Researcher: The target is a DUF6440 domain-containing protein from Bacillota: MFKKDSDKNKDSKKRFEEIHSENGVANGNRIIVDNETGVHYLFSWSGYSGGITPLLDKDGKPTIKPINE

The starting antibody Fv, numbered sequentially along each chain, is: VH: QVQLVQSGAEVKKPGESVKVSCKASGYISSRAVIHWVRQAPGQGLEWMGWIEIRDGKTQYNEKFKGRVTITADKSTSTAYMELSSLRSEDTAVYYCARVIKNKEYWGQGTTVTVSS VL: DIQMTQSPSSLSASVGDRVTITCKASQNIYKELAWYQQKPGKAPKLLISSASSLQSGVPSRFSGSGSGTDFTLTISSLQPEDFATYFCQQDFQVPTTFGQGTKVEIK

Here is the predicted structure of the unmutated complex.
């Protein structure tokens, strides 16, 4: 079975990008941005459980960055 | 080659409107996005908003939302920024910009002067 | 809105000097900070994105560091073409905002 390396895309940014992580012994938080919509998400985990929510600003609204192509 | 060419300099009086054009050429993606940024003399940069050329979707800096209108003509790949109710503090160089695959491309700038 | 405060507002330096410019955000922007160079009469040029990622074609004497609220642009050995104004930008939250700039002048 032969796989080609031609599938690498060096010219584009990933849609979902981790910009921050905090790790405890068995828990953590990560901030992930969707580069298509600009919305930031908080991913929080403990053991084998986790959840994701939009990262809210001080006014309780999603944190949104400017979009690019 | 990616290029952004803006319309020429404008001199306006307070209370008038100005409309600056930005023609995109070269690489055109399915989601071409044009940002508008201004710079007053001796000052920093101020983001005004963006438009997606193909569907006309916009986002504005709330500071300008009552006075700025950003539009596009996708048949000519041209974006427009119109600023109404001009004041002397709107005197600035107005830039359009694109960000394509982590590269930024800027227009040459359009000087708008607002004076009595 | 997120305020971006640069320091110093201007500096004088000689060719070969190590130059350090700082930028402080009014709230945590994690690593979503860019640095720009601007010469008179020209559009800004992006140097560094994501606090420390050097743009293609930018000389390696430029480096960026920091996260959270405190960020630094360093020019390890100033060259004649580096005399310009430098701006930081946060793109964490709309509206994206810029520092007021740091003018680097010949001594």

Every structure, gain, loss and neutral result here is computed, not measured.

What does the first step, H:N102→W + L:S50→N, do?

Modeller: Predicted affinity hardly moves, so the starting design remains our reference, the best so far. In heavy-chain CDR-H3, tryptophan rests against target D11, whereas asparagine only grazed K13 (unprefixed residues are the target's). Light-chain position L:50 just brushes E17 either way.

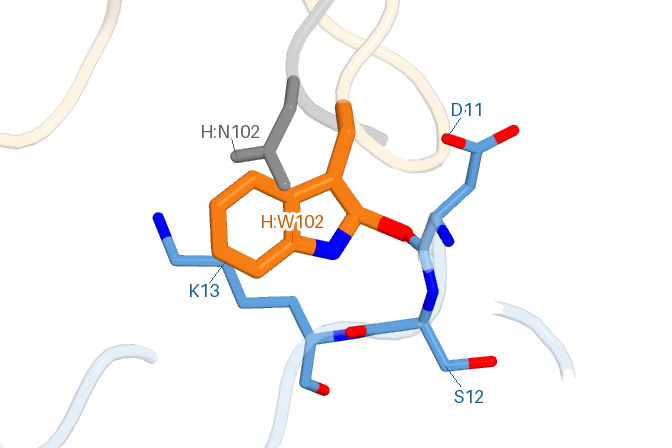
H:N102→W, with the old side chain gray, the new one orange, and target D11, S12 and K13 blue. Each close-up shows one of several predicted models, with close polar atoms joined by dashes; a bond that most other predictions lack is treated as absent in the text.

Researcher: What about H:S29→I + L:Y30→H?

Modeller: The modelled interaction gets weaker. H:S29 in CDR-H1 hydrogen-bonded to E69, and L:Y30 in CDR-L1 lay against I19, H20 and I31. The variant cannot be placed reliably, but losing either the serine hydroxyl or the larger ring could be responsible.

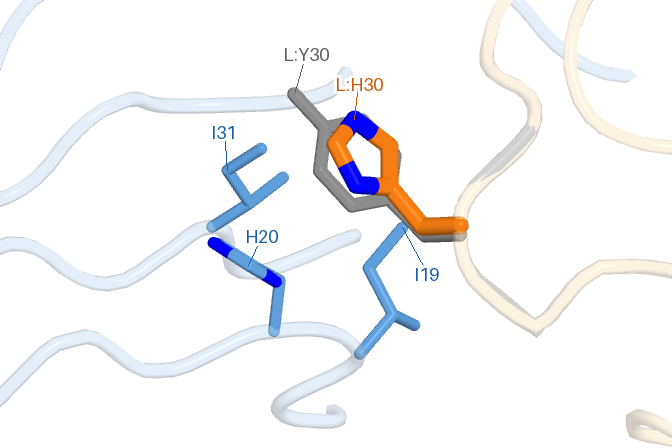
L:Y30→H with target I19, H20 and I31.

Researcher: And H:E52→N + L:D91→N?

Modeller: Predicted affinity rises, and this becomes the reference. Neither residue at H:52 holds a lasting contact, while L:91 in CDR-L3 trades a salt bridge with K65 for faint contact with K65 and P66. Those contacts don't explain the gain. Removing negative charge may suit a site rich in acidic residues.

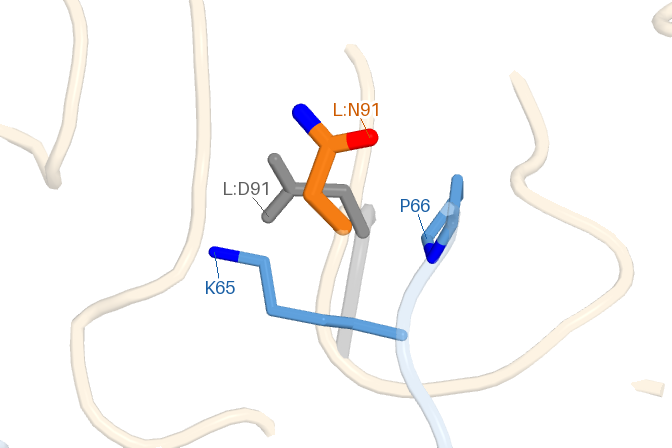
L:D91→N with target K65 and P66.

Researcher: How does L:Y30→S + L:F92→T fare?

Modeller: The calculation strongly disfavors it and yields no dependable binding geometry. The tyrosine covered I19, H20 and I31, and the phenylalanine covered H40, L55 and T63. Small polar side chains probably cannot replace rings on this largely hydrophobic surface.

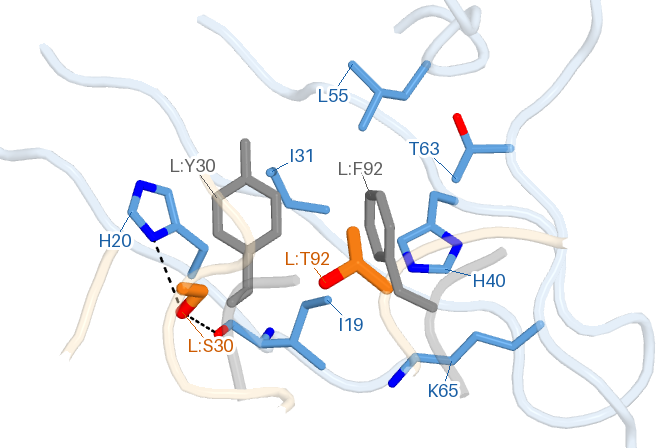
L:F92→T and L:Y30→S with target I19, H20, I31, H40, L55, T63 and K65.

Researcher: What happens with H:K101→D?

Modeller: Predicted affinity falls sharply. The CDR-H3 lysine only grazed E69, and the variant's placement is uncertain. A plausible cause is repulsion between the new aspartate and that glutamate, since charge acts even without close packing.

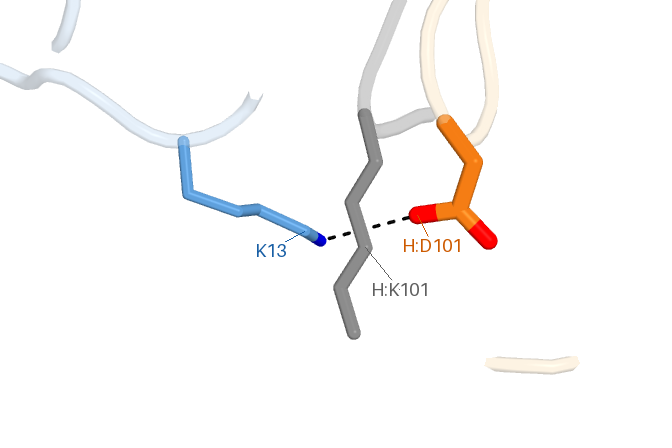
H:K101→D with target K13.

Researcher: And H:R31→E + H:I100→V?

Modeller: This pair is expected to reduce affinity greatly. H:R31 lay against E36 and hydrogen-bonded to its backbone, while H:I100 pressed on E69. The new contacts are unresolved, but the step puts an acid beside an acid and shortens a packing side chain, and either could hurt.

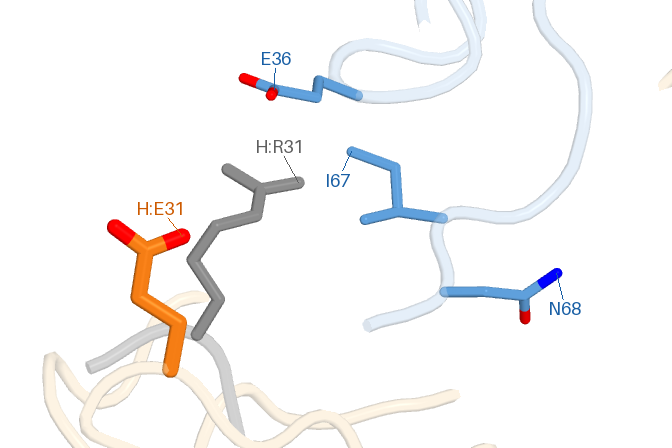
H:R31→E, overlaid on the earlier design's pose, with target E36, I67 and N68.

Researcher: What does H:A32→Y do?

Modeller: The modelled interaction gets stronger, so the mutation joins the reference. Tyrosine only skims E69, as alanine did, but neighboring H:V33 now packs against that residue. The benefit may be indirect, through the way CDR-H1 settles.

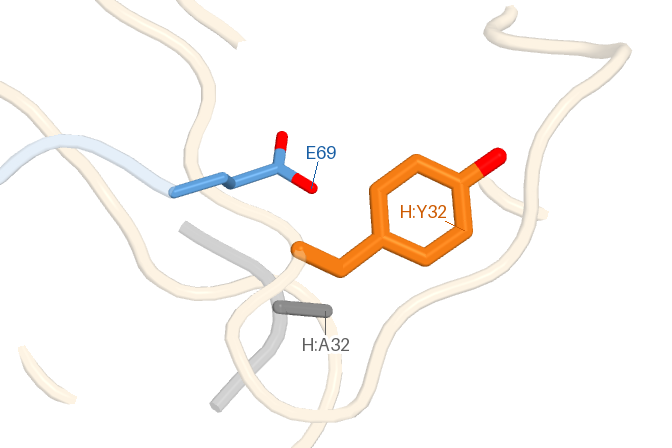
H:A32→Y with target E69.

Researcher: How about H:S29→V + L:F92→L?

Modeller: Predicted affinity falls steeply. Valine loses the hydrogen bond to E69, and leucine keeps H40 and T63 but lets go of I19 and L55. The antibody also shifts, separating H:I100 from E69, and L:Y30 and L:K31 from I19. Both chains lose contacts, so neither mutation can be singled out.

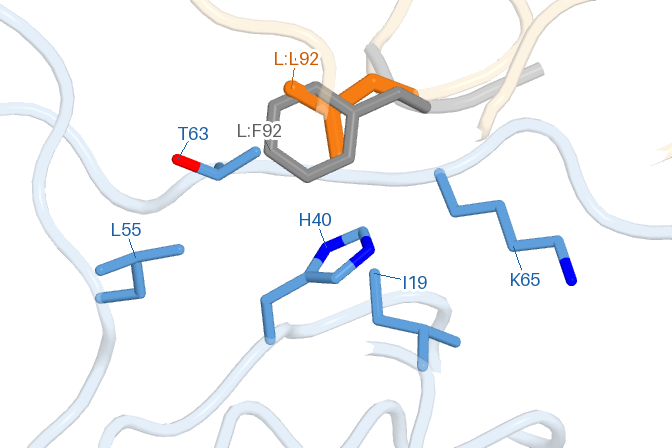
L:F92→L with target I19, H40, L55, T63 and K65.

Researcher: What comes of H:V99→T?

Modeller: The modelled interaction gets much weaker. Threonine preserves valine's packing against N68 and its backbone hydrogen bond with E69, but adjacent H:I100 loses its packing on E69. That suggests a disturbed CDR-H3, though it is a small change for so large a drop.

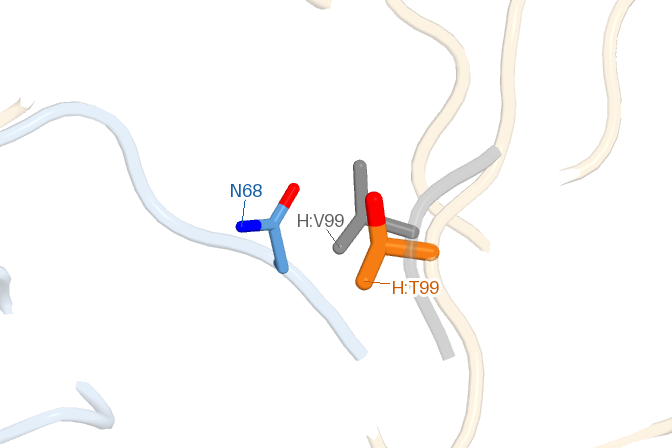
H:V99→T with target N68.

Researcher: And H:R98→S + H:K101→P?

Modeller: That step is heavily disfavored by the calculation, with no trustworthy arrangement of the complex. Serine cannot replace arginine's salt bridge to E69. Proline removes a lysine that brushed S12 and E69, and it restricts the backbone. Lost positive charge and altered loop shape are both possible causes.

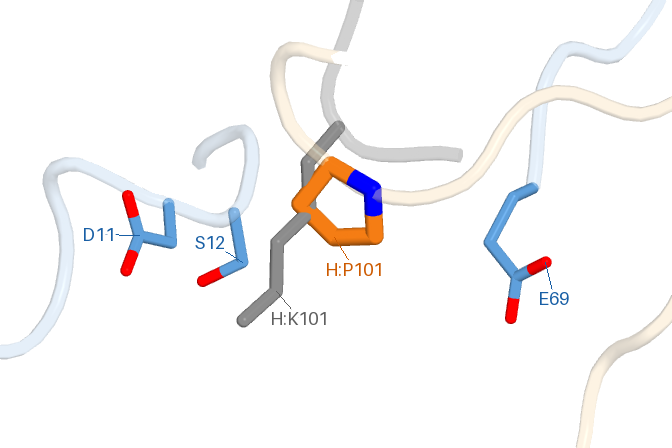
H:K101→P with target D11, S12 and E69.

Researcher: What about H:Y32→L + L:V94→L?

Modeller: It is expected to enhance affinity, and both mutations enter the reference. H:32 still only skims E69. In CDR-L3, L:L94 retains the backbone hydrogen bond with I64 and the packing against K65 and P66, and now nestles against I64 too. L:N91 also settles onto P66. Fuller nonpolar contact may explain the gain, although neither mutation is tested alone.

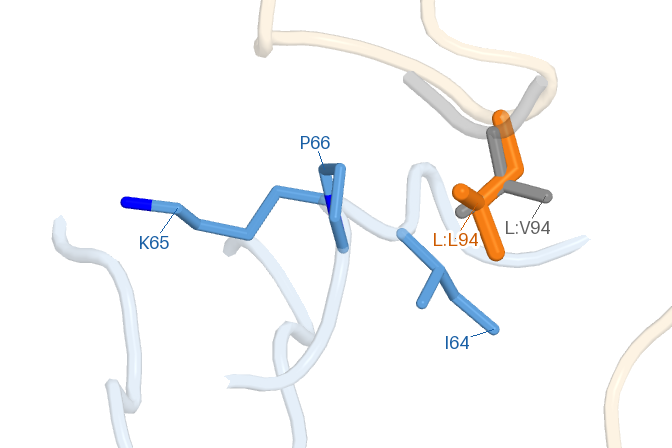
L:V94→L with target I64, K65 and P66.

Researcher: How does H:R31→K + H:K101→R compare?

Modeller: Predicted affinity is about level, and the reference stands. At H:31, lysine keeps the hydrogen bond to the N68 backbone but gives up arginine's contacts with E36 and E69. H:101 goes from no stable contact to grazing E69. Both remain positive, which may matter more than their exact contacts.

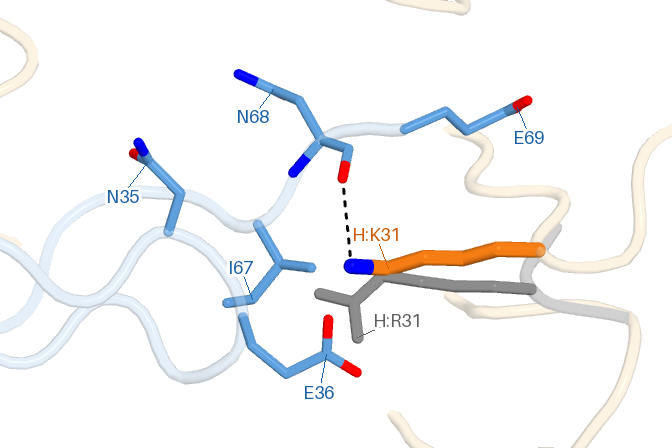
H:R31→K with target N35, E36, I67, N68 and E69.

Researcher: And H:V99→T + L:S49→Y?

Modeller: The calculation has no real preference, so neither is kept. Threonine retains the N68 and E69 contacts and adds F2. Framework position L:49, previously unengaged, hydrogen-bonds to S6, and in a shifted complex L:Q89 bonds to the M1 backbone. Reaching the target's N-terminus brings no apparent net benefit.

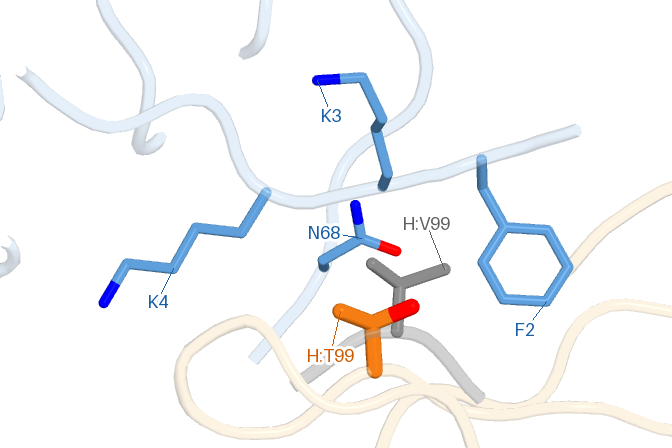
H:V99→T with target F2, K3, K4 and N68.

Researcher: What does H:V99→T do alone on this reference?

Modeller: The modelled interaction is essentially unchanged, and valine stays. Threonine keeps the same contacts and adds a hydrogen bond to N68. This mutation was very costly before H:Y32→L + L:V94→L, so its effect seems to depend on its surroundings. This time H:I100 stays against E69.

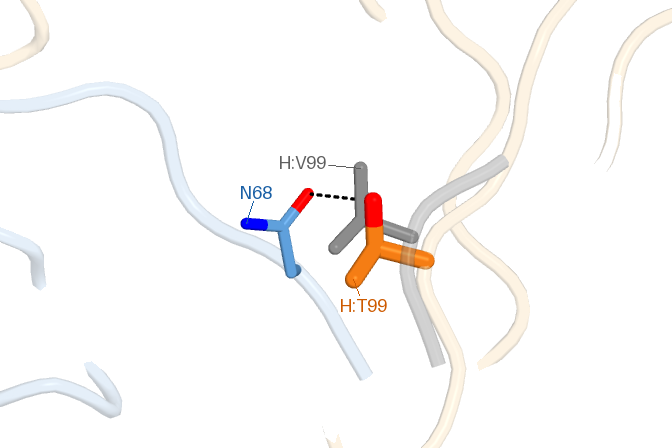
H:V99→T with target N68.

Researcher: What about L:N91→L + L:Q93→F?

Modeller: Predicted affinity falls. Leucine still meets P66, and phenylalanine adds D57 to the existing T63 contact. However, L:E32 loses its salt bridge with K65, along with its hydrogen bond and packing with H40. Those losses probably outweigh the added contact.

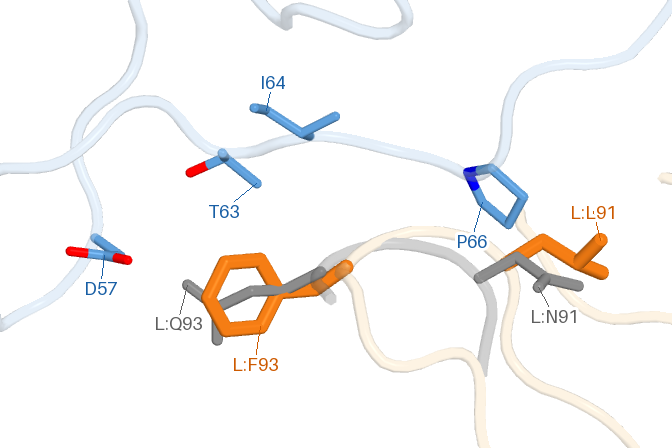
L:Q93→F and L:N91→L with target D57, T63, I64 and P66.

Researcher: And H:R31→I + H:L32→F?

Modeller: The calculation disfavors it. Isoleucine merely brushes E69, whereas arginine packed against E36 and E69 and bonded to the E36 and N68 backbones. H:32 remains marginal, H:R98 gains packing with E69, and H:V33 loses I67. Since an aromatic residue helped at H:32 earlier, losing arginine is the likelier cause.

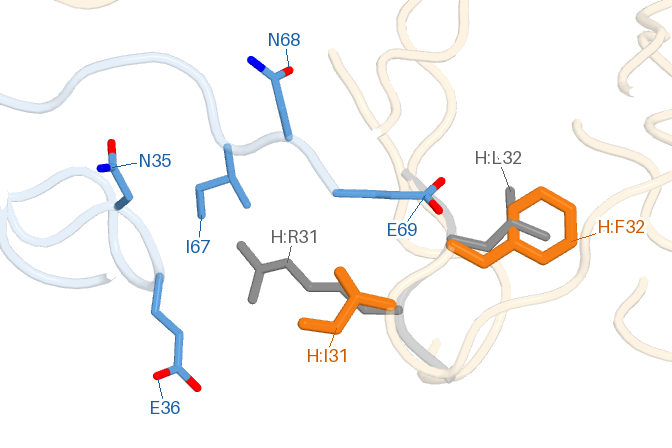
H:R31→I and H:L32→F with target N35, E36, I67, N68 and E69.

Researcher: What happens with H:I100→Y?

Modeller: The modelled interaction gets far weaker. Tyrosine scarcely reaches E69, where isoleucine fitted closely. The backbone hydrogen bonds from H:V33 and H:V99 to E69 disappear, as does L:N91 packing on P66. The bulky ring may unseat the target's tail.

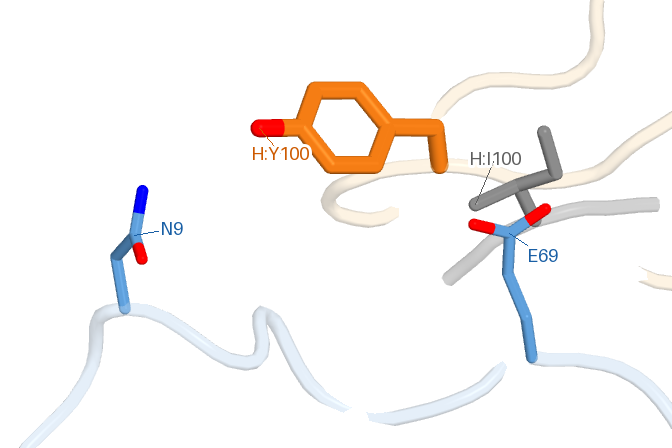
H:I100→Y with target N9 and E69.

Researcher: Which design is best overall?

Modeller: The one carrying H:A32→L + H:E52→N + L:D91→N + L:V94→L. Its predicted affinity is far above the start's, and its interface is modelled with confidence: VH: QVQLVQSGAEVKKPGESVKVSCKASGYISSRLVIHWVRQAPGQGLEWMGWINIRDGKTQYNEKFKGRVTITADKSTSTAYMELSSLRSEDTAVYYCARVIKNKEYWGQGTTVTVSS VL: DIQMTQSPSSLSASVGDRVTITCKASQNIYKELAWYQQKPGKAPKLLISSASSLQSGVPSRFSGSGSGTDFTLTISSLQPEDFATYFCQQNFQLPTTFGQGTKVEIK

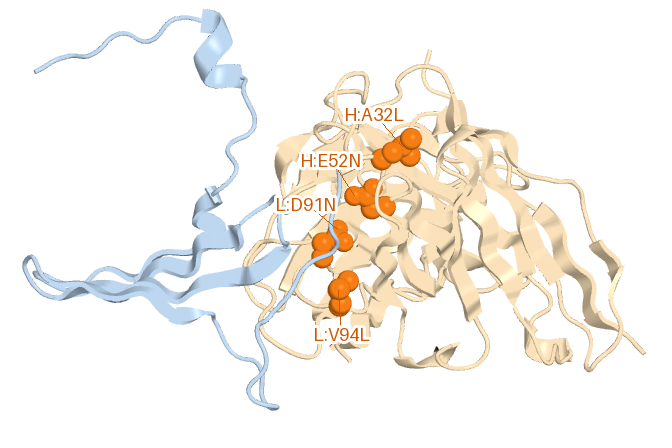
The final complex, with the target pale blue, the binder pale orange, and side chains that differ from the start as orange spheres.

Researcher: So what does this target want from a binder?

Modeller: The predictions favor a close hold on its C-terminal stretch, I64 to E69. Around E69, that means a positive H:R98, a hydroxyl at H:S29, an aliphatic H:I100, and backbone hydrogen bonds from H:V33 and H:V99. H:H35 bonds to I67 and N68, while H:W50 covers I67. Lysine or arginine suits H:31 and H:101, and H:32 benefits from something larger than alanine. Leucine at L:94 and neutral asparagines at H:52 and L:91 are also favored, on the evidence of paired mutations.

On the surface around I19, I31, H40 and L55, the predictions favor keeping aromatic L:Y30 and L:F92, with acidic L:E32 engaging H40 and K65. They argue against adding acids near E36 or E69, shrinking those aromatics, putting a bulky ring at H:100, or gaining hydrophobic contact at the cost of established polar bonds.